# Design review: a minibinder against quinol monooxygenase YgiN

The target is quinol monooxygenase YgiN from the Terrabacteria group, and the sequence used may be one domain of the protein.

Target sequence: MLIIAGSLRVAPEDRDGYVASLDNLIRTTRAKPGCLDFVIAADPVDPGRVNLLERWESEELLAAHQATADVPEPVTEILTDTVRKYSIASVGPVF

The starting binder has 86 residues: DVEAALKAAKEALKLAKEFEEKEKERGGFMGELFAYMLRAKAENILKEAEEEYKKRGGDSEKIREYLEEAEEIIEILRRRLRKLAQ

Modelled complex:
Amino acid sequence: MLIIAGSLRVAPEDRDGYVASLDNLIRTTRAKPGCLDFVIAADPVDPGRVNLLERWESEELLAAHQATADVPEPVTEILTDTVRKYSIASVGPVF
Amino acid sequence: DVEAALKAAKEALKLAKEFEEKEKERGGFMGELFAYMLRAKAENILKEAEEEYKKRGGDSEKIREYLEEAEEIIEILRRRLRKLAQ
């Protein structure tokens, strides 16, 4: 299991338009084999921040998605990008 | 025509490879993913155009679509590469 997680920063005035431009990517990706979660969302307290979280069953299914992703040309400049991939050693309840 | 579509697809692929290398140097996930998507599209257009070139007659609607697609990708790539060069 893998997690892709982090945040993007864009100009605050452009953030909602940028997130809206990703609607088709979100919908098509959630339908792909092995996609357990796929979230790209405006941060509720930081107007320039966009949060990204993906959860995938396997490296192979993640790679298949990335080979077929319909990523739009960014409608605004992405100022920072902290997104990383994490290989998950174990999954269990929080407590 | 199919030769024009092939030429455009080859140019799109050349530019997409350059852009992908530049985005890898920058290291941002979303930028790299966009560049990878453009290269994959250019590769597919070239493959499809080569297949139509082999057909006697070819499908003129498909050829026109491949040319239009390749030209759109070229425009995006030239604009993006100019921004990265500044």

The site combines a largely nonpolar patch (target Ile4, Leu8, Leu52, Ile78 and Val83), a helix carrying target Gln66 and Ala67, and the loop that follows. Binder Phe29 and Met30 cover the patch and make backbone hydrogen bonds to target Asp81. Further along helix 2, binder Leu33, Phe34, Tyr36 and Met37 meet the helix and loop, while binder Arg79 in helix 3 forms a salt bridge with target Glu73.

Every structure and binding outcome described here is computed rather than measured. All swaps are in the binder, and each variant is compared with the baseline, the best design so far.

## 1. Position 80

This variant puts glutamine in place of Arg80, a helix 3 residue that only grazes target Glu73 and Pro74. It is predicted to engage the target more strongly than the starting design and becomes the baseline. Gln80 hydrogen-bonds to target Glu73, while binder Ile76 gains contact with that glutamate and binder Leu33 with target Ala69. The shorter amide probably fits this spacing better.

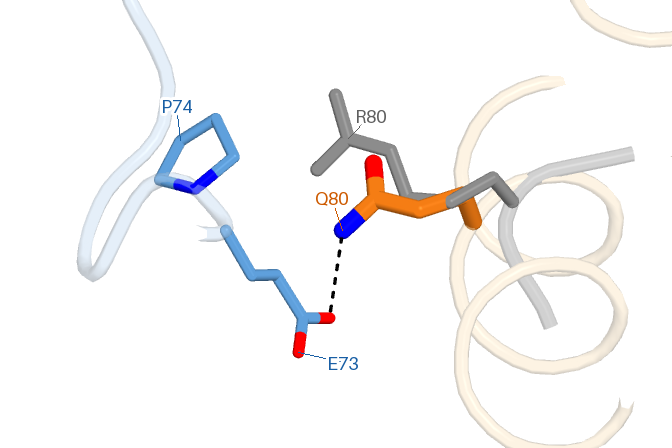
Glutamine (orange) in place of Arg80 (gray), with target Glu73 and Pro74 (blue). These views use one predicted model apiece and draw its polar contacts as dashes; the text counts only contacts that most of the models share.

## 2. Position 34

Leucine goes in place of Phe34, whose ring lies along the target loop from Val71 to Pro74. Were the binder to take on this swap, the expected result would be weaker binding, so Phe34 stays. Leucine reaches only target Val71, suggesting that hydrophobicity cannot substitute for coverage of the loop.

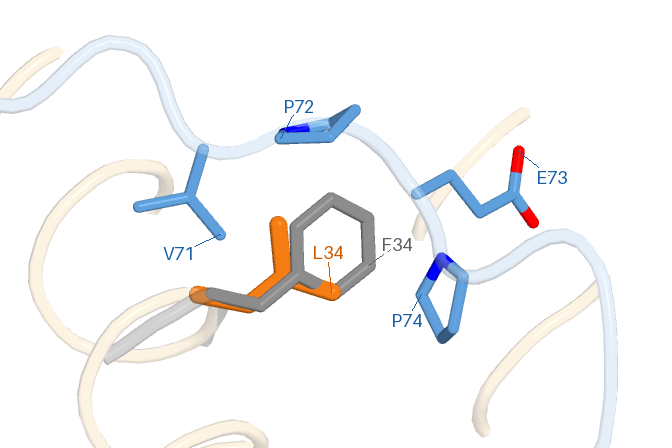
Leucine in place of Phe34, with target Val71 through Pro74.

## 3. Positions 30, 36 and 37

Helix 2 takes tryptophan in place of Met30, histidine in place of Tyr36 and isoleucine in place of Met37. The old residues touch target Leu8 and Ile78, Gln66 and Ala67, and Asp70 and Val71, respectively. As a result of these swaps, much predicted affinity is lost, and the baseline stands. No reliable binding arrangement emerges. Tryptophan may crowd the patch, but its effect is not isolated.

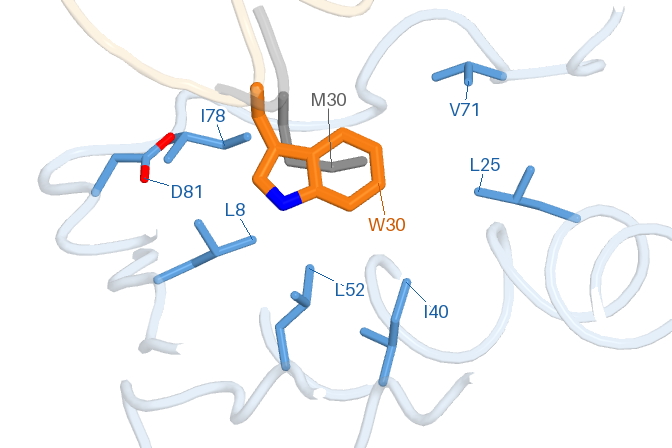
Tryptophan in place of Met30, with target residues including Leu8, Leu52 and Ile78.

## 4. Position 34

Arginine goes in place of Phe34, the ring covering target Val71 through Pro74. The variant is predicted to bind less strongly and is set aside. Arg34 hydrogen-bonds to the backbone of target Val71 and follows the loop to Glu73, but misses Pro74. Binder Met37 loses its loop contacts and Met30 its bond to target Asp81. These losses may outweigh gains such as a salt bridge from binder Lys83 to target Glu73.

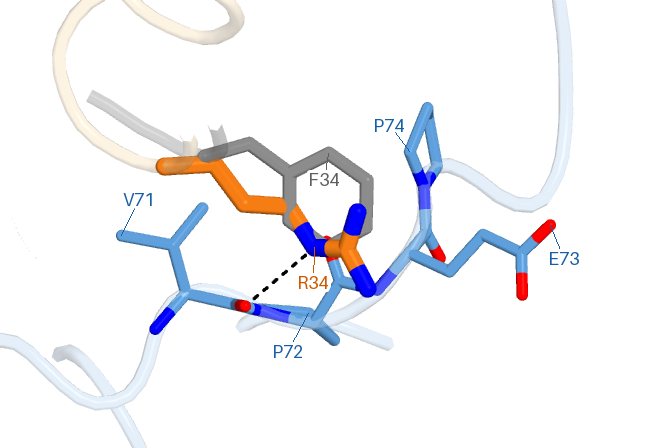
Arginine in place of Phe34, with target Val71 through Pro74.

## 5. Position 30

Tyrosine goes in place of Met30, which rests against target Leu8 and Ile78. The modelled variant engages the target far less strongly than the baseline, so Met30 stays. The ring touches target Tyr18, Leu22, Val71, Pro74 and Ile78 and hydrogen-bonds to the Pro72 backbone. However, it misses target Leu8, and binder Leu33 leaves target Ala69. A rigid ring may fit poorly where flexible methionine adapts.

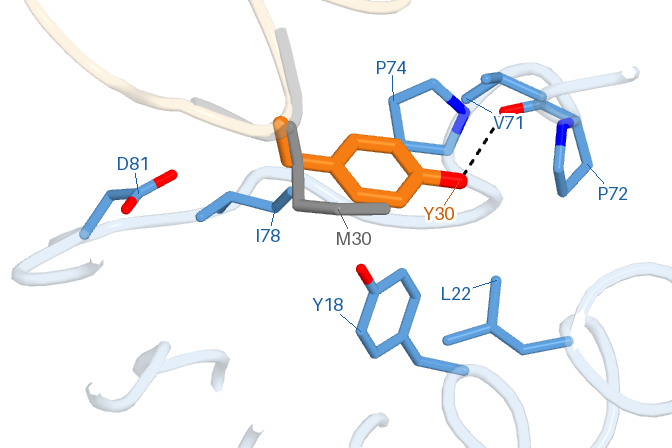
Tyrosine in place of Met30, with target residues including Tyr18, Leu22 and Pro72.

## 6. Position 47

Glutamate goes in place of Lys47, a helix 2 residue with no lasting target contact. Were the binder to adopt it, no appreciable change in binding would be expected, and the baseline stands. Glutamate also stays off the target, which probably explains why the charge reversal is tolerated.

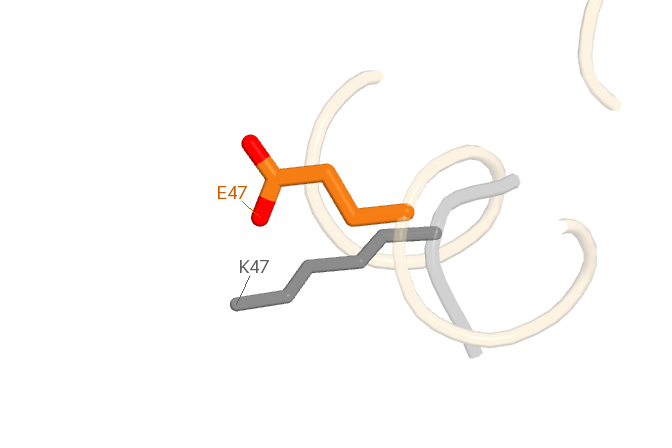
Glutamate in place of Lys47, with no target residue near enough to draw.

## 7. Position 76

Lysine goes in place of Ile76, which leans on target Glu73 from helix 3. As a result, predicted affinity falls, and Ile76 stays. Despite its opposite charge, lysine scarcely meets the glutamate, and binder Leu33 loses target Ala69. Compact packing appears more useful here than a flexible positive charge.

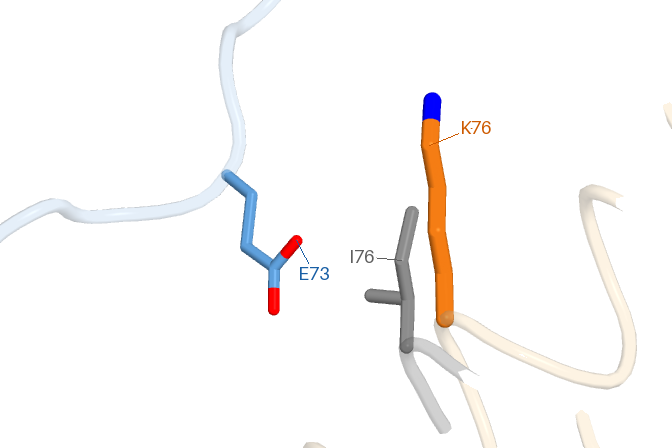
Lysine in place of Ile76, with target Glu73.

## 8. Positions 28, 31 and 36

This variant has leucine in place of Gly28, tyrosine in place of Gly31 and histidine in place of Tyr36. Gly28, in the loop before helix 2, brushes target Asp81. Gly31 has no consistent contact, and Tyr36 lies on target Gln66 and Ala67. The variant is expected to bind about as strongly as the baseline and is not kept.

Leu28 reaches target Thr80, and Tyr31 meets target Pro74 and Ile78, hydrogen-bonding to the latter's backbone. Losses may offset this: binder His36 misses target Ala67, Phe29 leaves target Ile4, Met37 leaves target Asp70, and Met30 loses its bond to target Asp81.

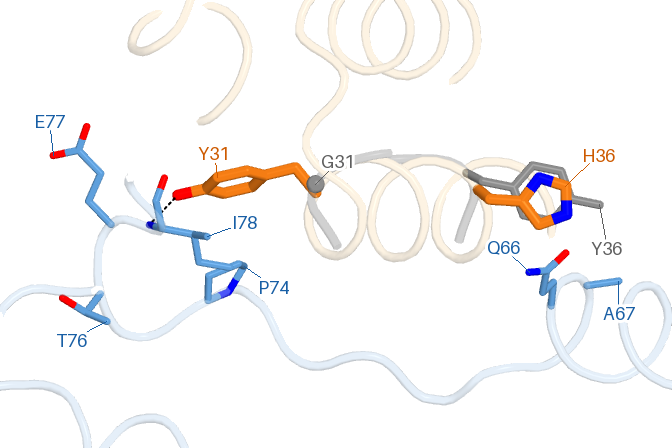
Tyrosine in place of Gly31 and histidine in place of Tyr36, with target residues including Gln66, Ala67, Pro74 and Ile78.

## 9. Position 76

Aspartate goes in place of Ile76, which sits against target Glu73. The variant is computed to engage the target far less strongly than the baseline and is dropped. It has no dependable placement, plausibly because a negative charge repels the glutamate where isoleucine supplies packing.

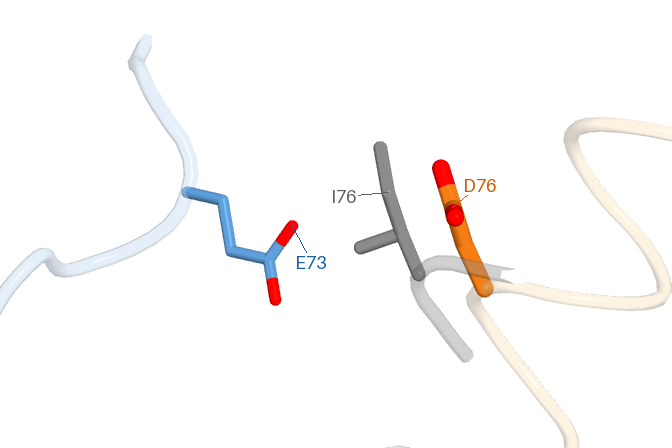
Aspartate in place of Ile76, with target Glu73.

## 10. Position 29

Tyrosine goes in place of Phe29, which nestles against target Ile4, Leu52 and Val83. With this swap, the predicted result is improved binding, and the variant becomes the baseline. Tyr29 keeps those contacts and the backbone bond to target Asp81, adding packing and a hydrogen bond with target Glu54. The hydroxyl probably supplies the gain by reaching a polar partner beside the patch, although binder Met30 loses target Ile78.

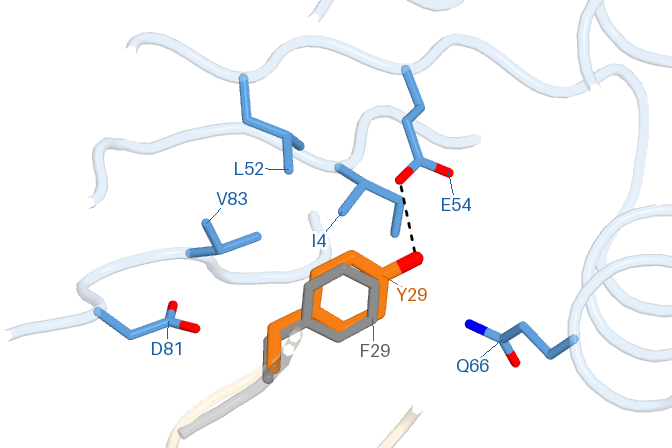
Tyrosine in place of Phe29, with target residues including Ile4, Leu52, Glu54 and Val83.

## 11. Positions 27, 76 and 80

The swaps are tyrosine in place of Gly27, tyrosine in place of Ile76 and phenylalanine in place of Gln80. Loop residue Gly27 skims target Arg84, while the other two contact target Glu73. As a result of the swaps, computed affinity drops sharply, and none is kept. The complex cannot be modelled confidently. Phenylalanine cannot reproduce glutamine's hydrogen bond, but any of the three rings could contribute.

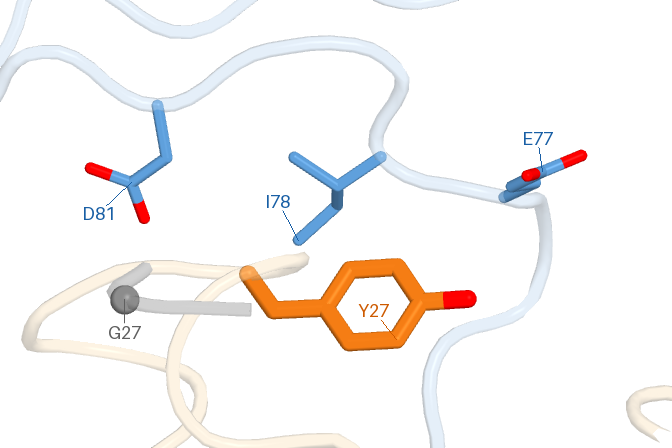
Tyrosine in place of Gly27, laid onto the earlier design's pose, with target Glu77, Ile78 and Asp81.

## 12. Position 36

Histidine alone goes in place of Tyr36, which covers target Gln66 and Ala67. The variant is predicted to bind about as strongly, and Tyr36 stays. Histidine makes only glancing contact with both residues, suggesting that this packing contributes little.

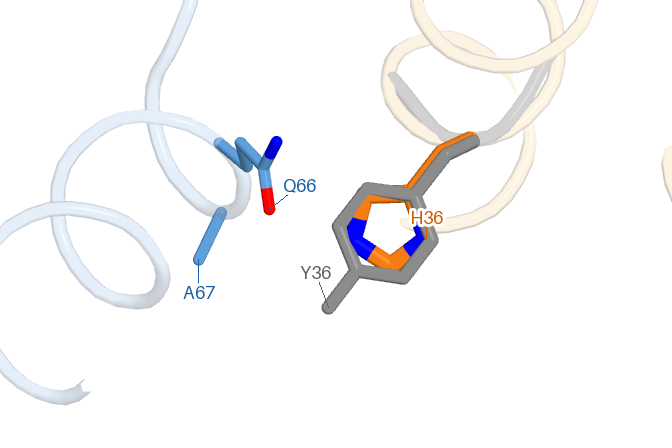
Histidine in place of Tyr36, with target Gln66 and Ala67.

## 13. Position 31

Tyrosine alone goes in place of Gly31, which in this baseline just reaches target Asp81. The modelled variant engages the target about as strongly as the baseline and is not carried forward. Tyr31 again meets target Pro74 and Ile78 and bonds to the Ile78 backbone. Binder Met30 regains target Ile78, but binder Ile76 leaves target Glu73, so the changes may cancel.

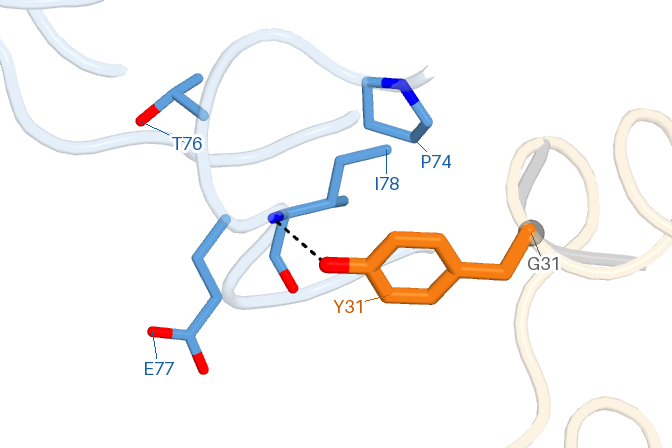
Tyrosine in place of Gly31, with target Pro74, Thr76, Glu77 and Ile78.

## 14. Positions 30, 34 and 79

This variant has leucine in place of Met30, histidine in place of Phe34 and serine in place of Arg79. Met30 now touches target Leu8 and Leu52, Phe34 covers the target loop, and Arg79 pairs with target Glu73. Were the binder to take on all three, the expected result would be a large loss of binding, so the baseline stands. No trustworthy pose results. Serine cannot form the salt bridge, though its share of the loss is unknown.

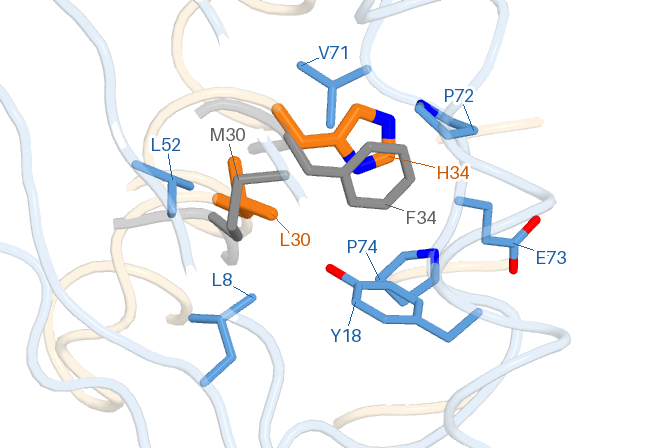
Leucine in place of Met30 and histidine in place of Phe34, with target Leu8, Tyr18, Leu52 and Val71 through Pro74.

## 15. Position 76

Tyrosine alone goes in place of Ile76, the packing partner of target Glu73. As a result, much predicted affinity is lost, and Ile76 stays. The ring still touches that glutamate, but binder Arg79 loses its salt bridge to it. Packing also disappears between binder Tyr29 and target Glu54, and between binder Leu33 and target Ala69. The added bulk probably disturbs how the binder sits.

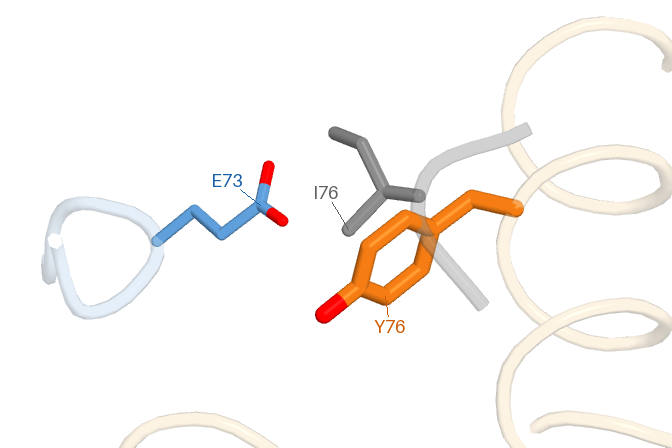
Tyrosine in place of Ile76, with target Glu73.

## 16. Positions 28, 31 and 34

The swaps are leucine in place of Gly28, tyrosine in place of Gly31 and arginine in place of Phe34. Both glycines graze target Asp81, and Phe34 spans target Val71 through Pro74. The variant is predicted to bind more strongly and becomes the baseline.

Leu28 rests on target Ile78, Thr80 and Asp81. Tyr31 covers target Pro74 and Ile78, Arg34 follows target Val71 through Glu73, and both hydrogen-bond to the loop's backbone. Binder Met30 trades target Leu8 and its Asp81 bond for target Leu22 and Ile78, while binder Met37 gains target Thr68. Binder Tyr29 loses packing with target Glu54 but keeps the hydrogen bond.

Tyr31 may cover the proline that arginine leaves bare in variant 4. No single swap can take the credit, however, and the baseline has also acquired Tyr29 since that comparison.

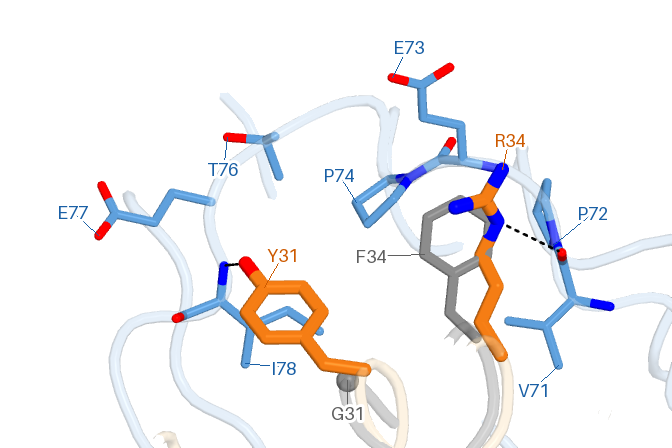
Arginine in place of Phe34 and tyrosine in place of Gly31, with target residues including Val71, Pro74 and Ile78.

## The resulting design

Variant 16 is the best overall: DVEAALKAAKEALKLAKEFEEKEKERGLYMYELRAYMLRAKAENILKEAEEEYKKRGGDSEKIREYLEEAEEIIEILRRQLRKLAQ

It differs from the start at Leu28, Tyr29, Tyr31, Arg34 and Gln80. It is predicted to bind far better, with a confidently modelled interface.

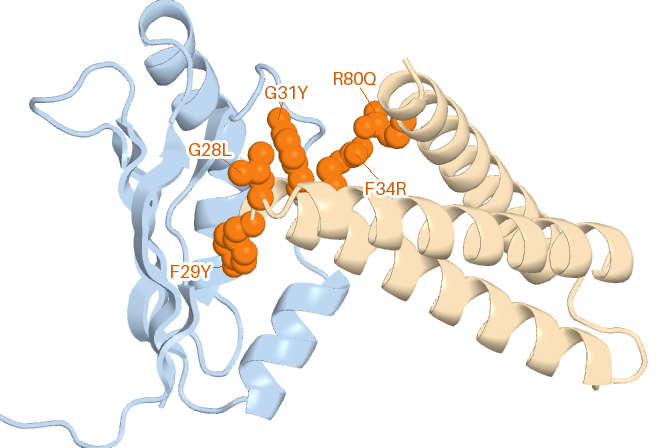
The whole complex, with the target pale blue, the binder pale orange and side chains that differ from the start as orange spheres.

## What this target wants

At the nonpolar patch, the predictions favor tyrosine at binder position 29, combining ring packing with a hydrogen bond to target Glu54, and flexible methionine at 30. Along the target loop they favor broad coverage, from binder Phe34 or, better, from Leu28, Tyr31 and Arg34 together. Around target Glu73 they favor compact, nonpolar binder Ile76, positive Arg79 and hydrogen-bonding Gln80, joined in the final model by Lys83.

Binder Leu33 and Met37 add nonpolar packing, though neither is tested alone, while position 36 tolerates histidine and 47 tolerates glutamate. The predictions argue against large rings at 30, charged or bulky residues at 76, and leucine or unaccompanied arginine at 34.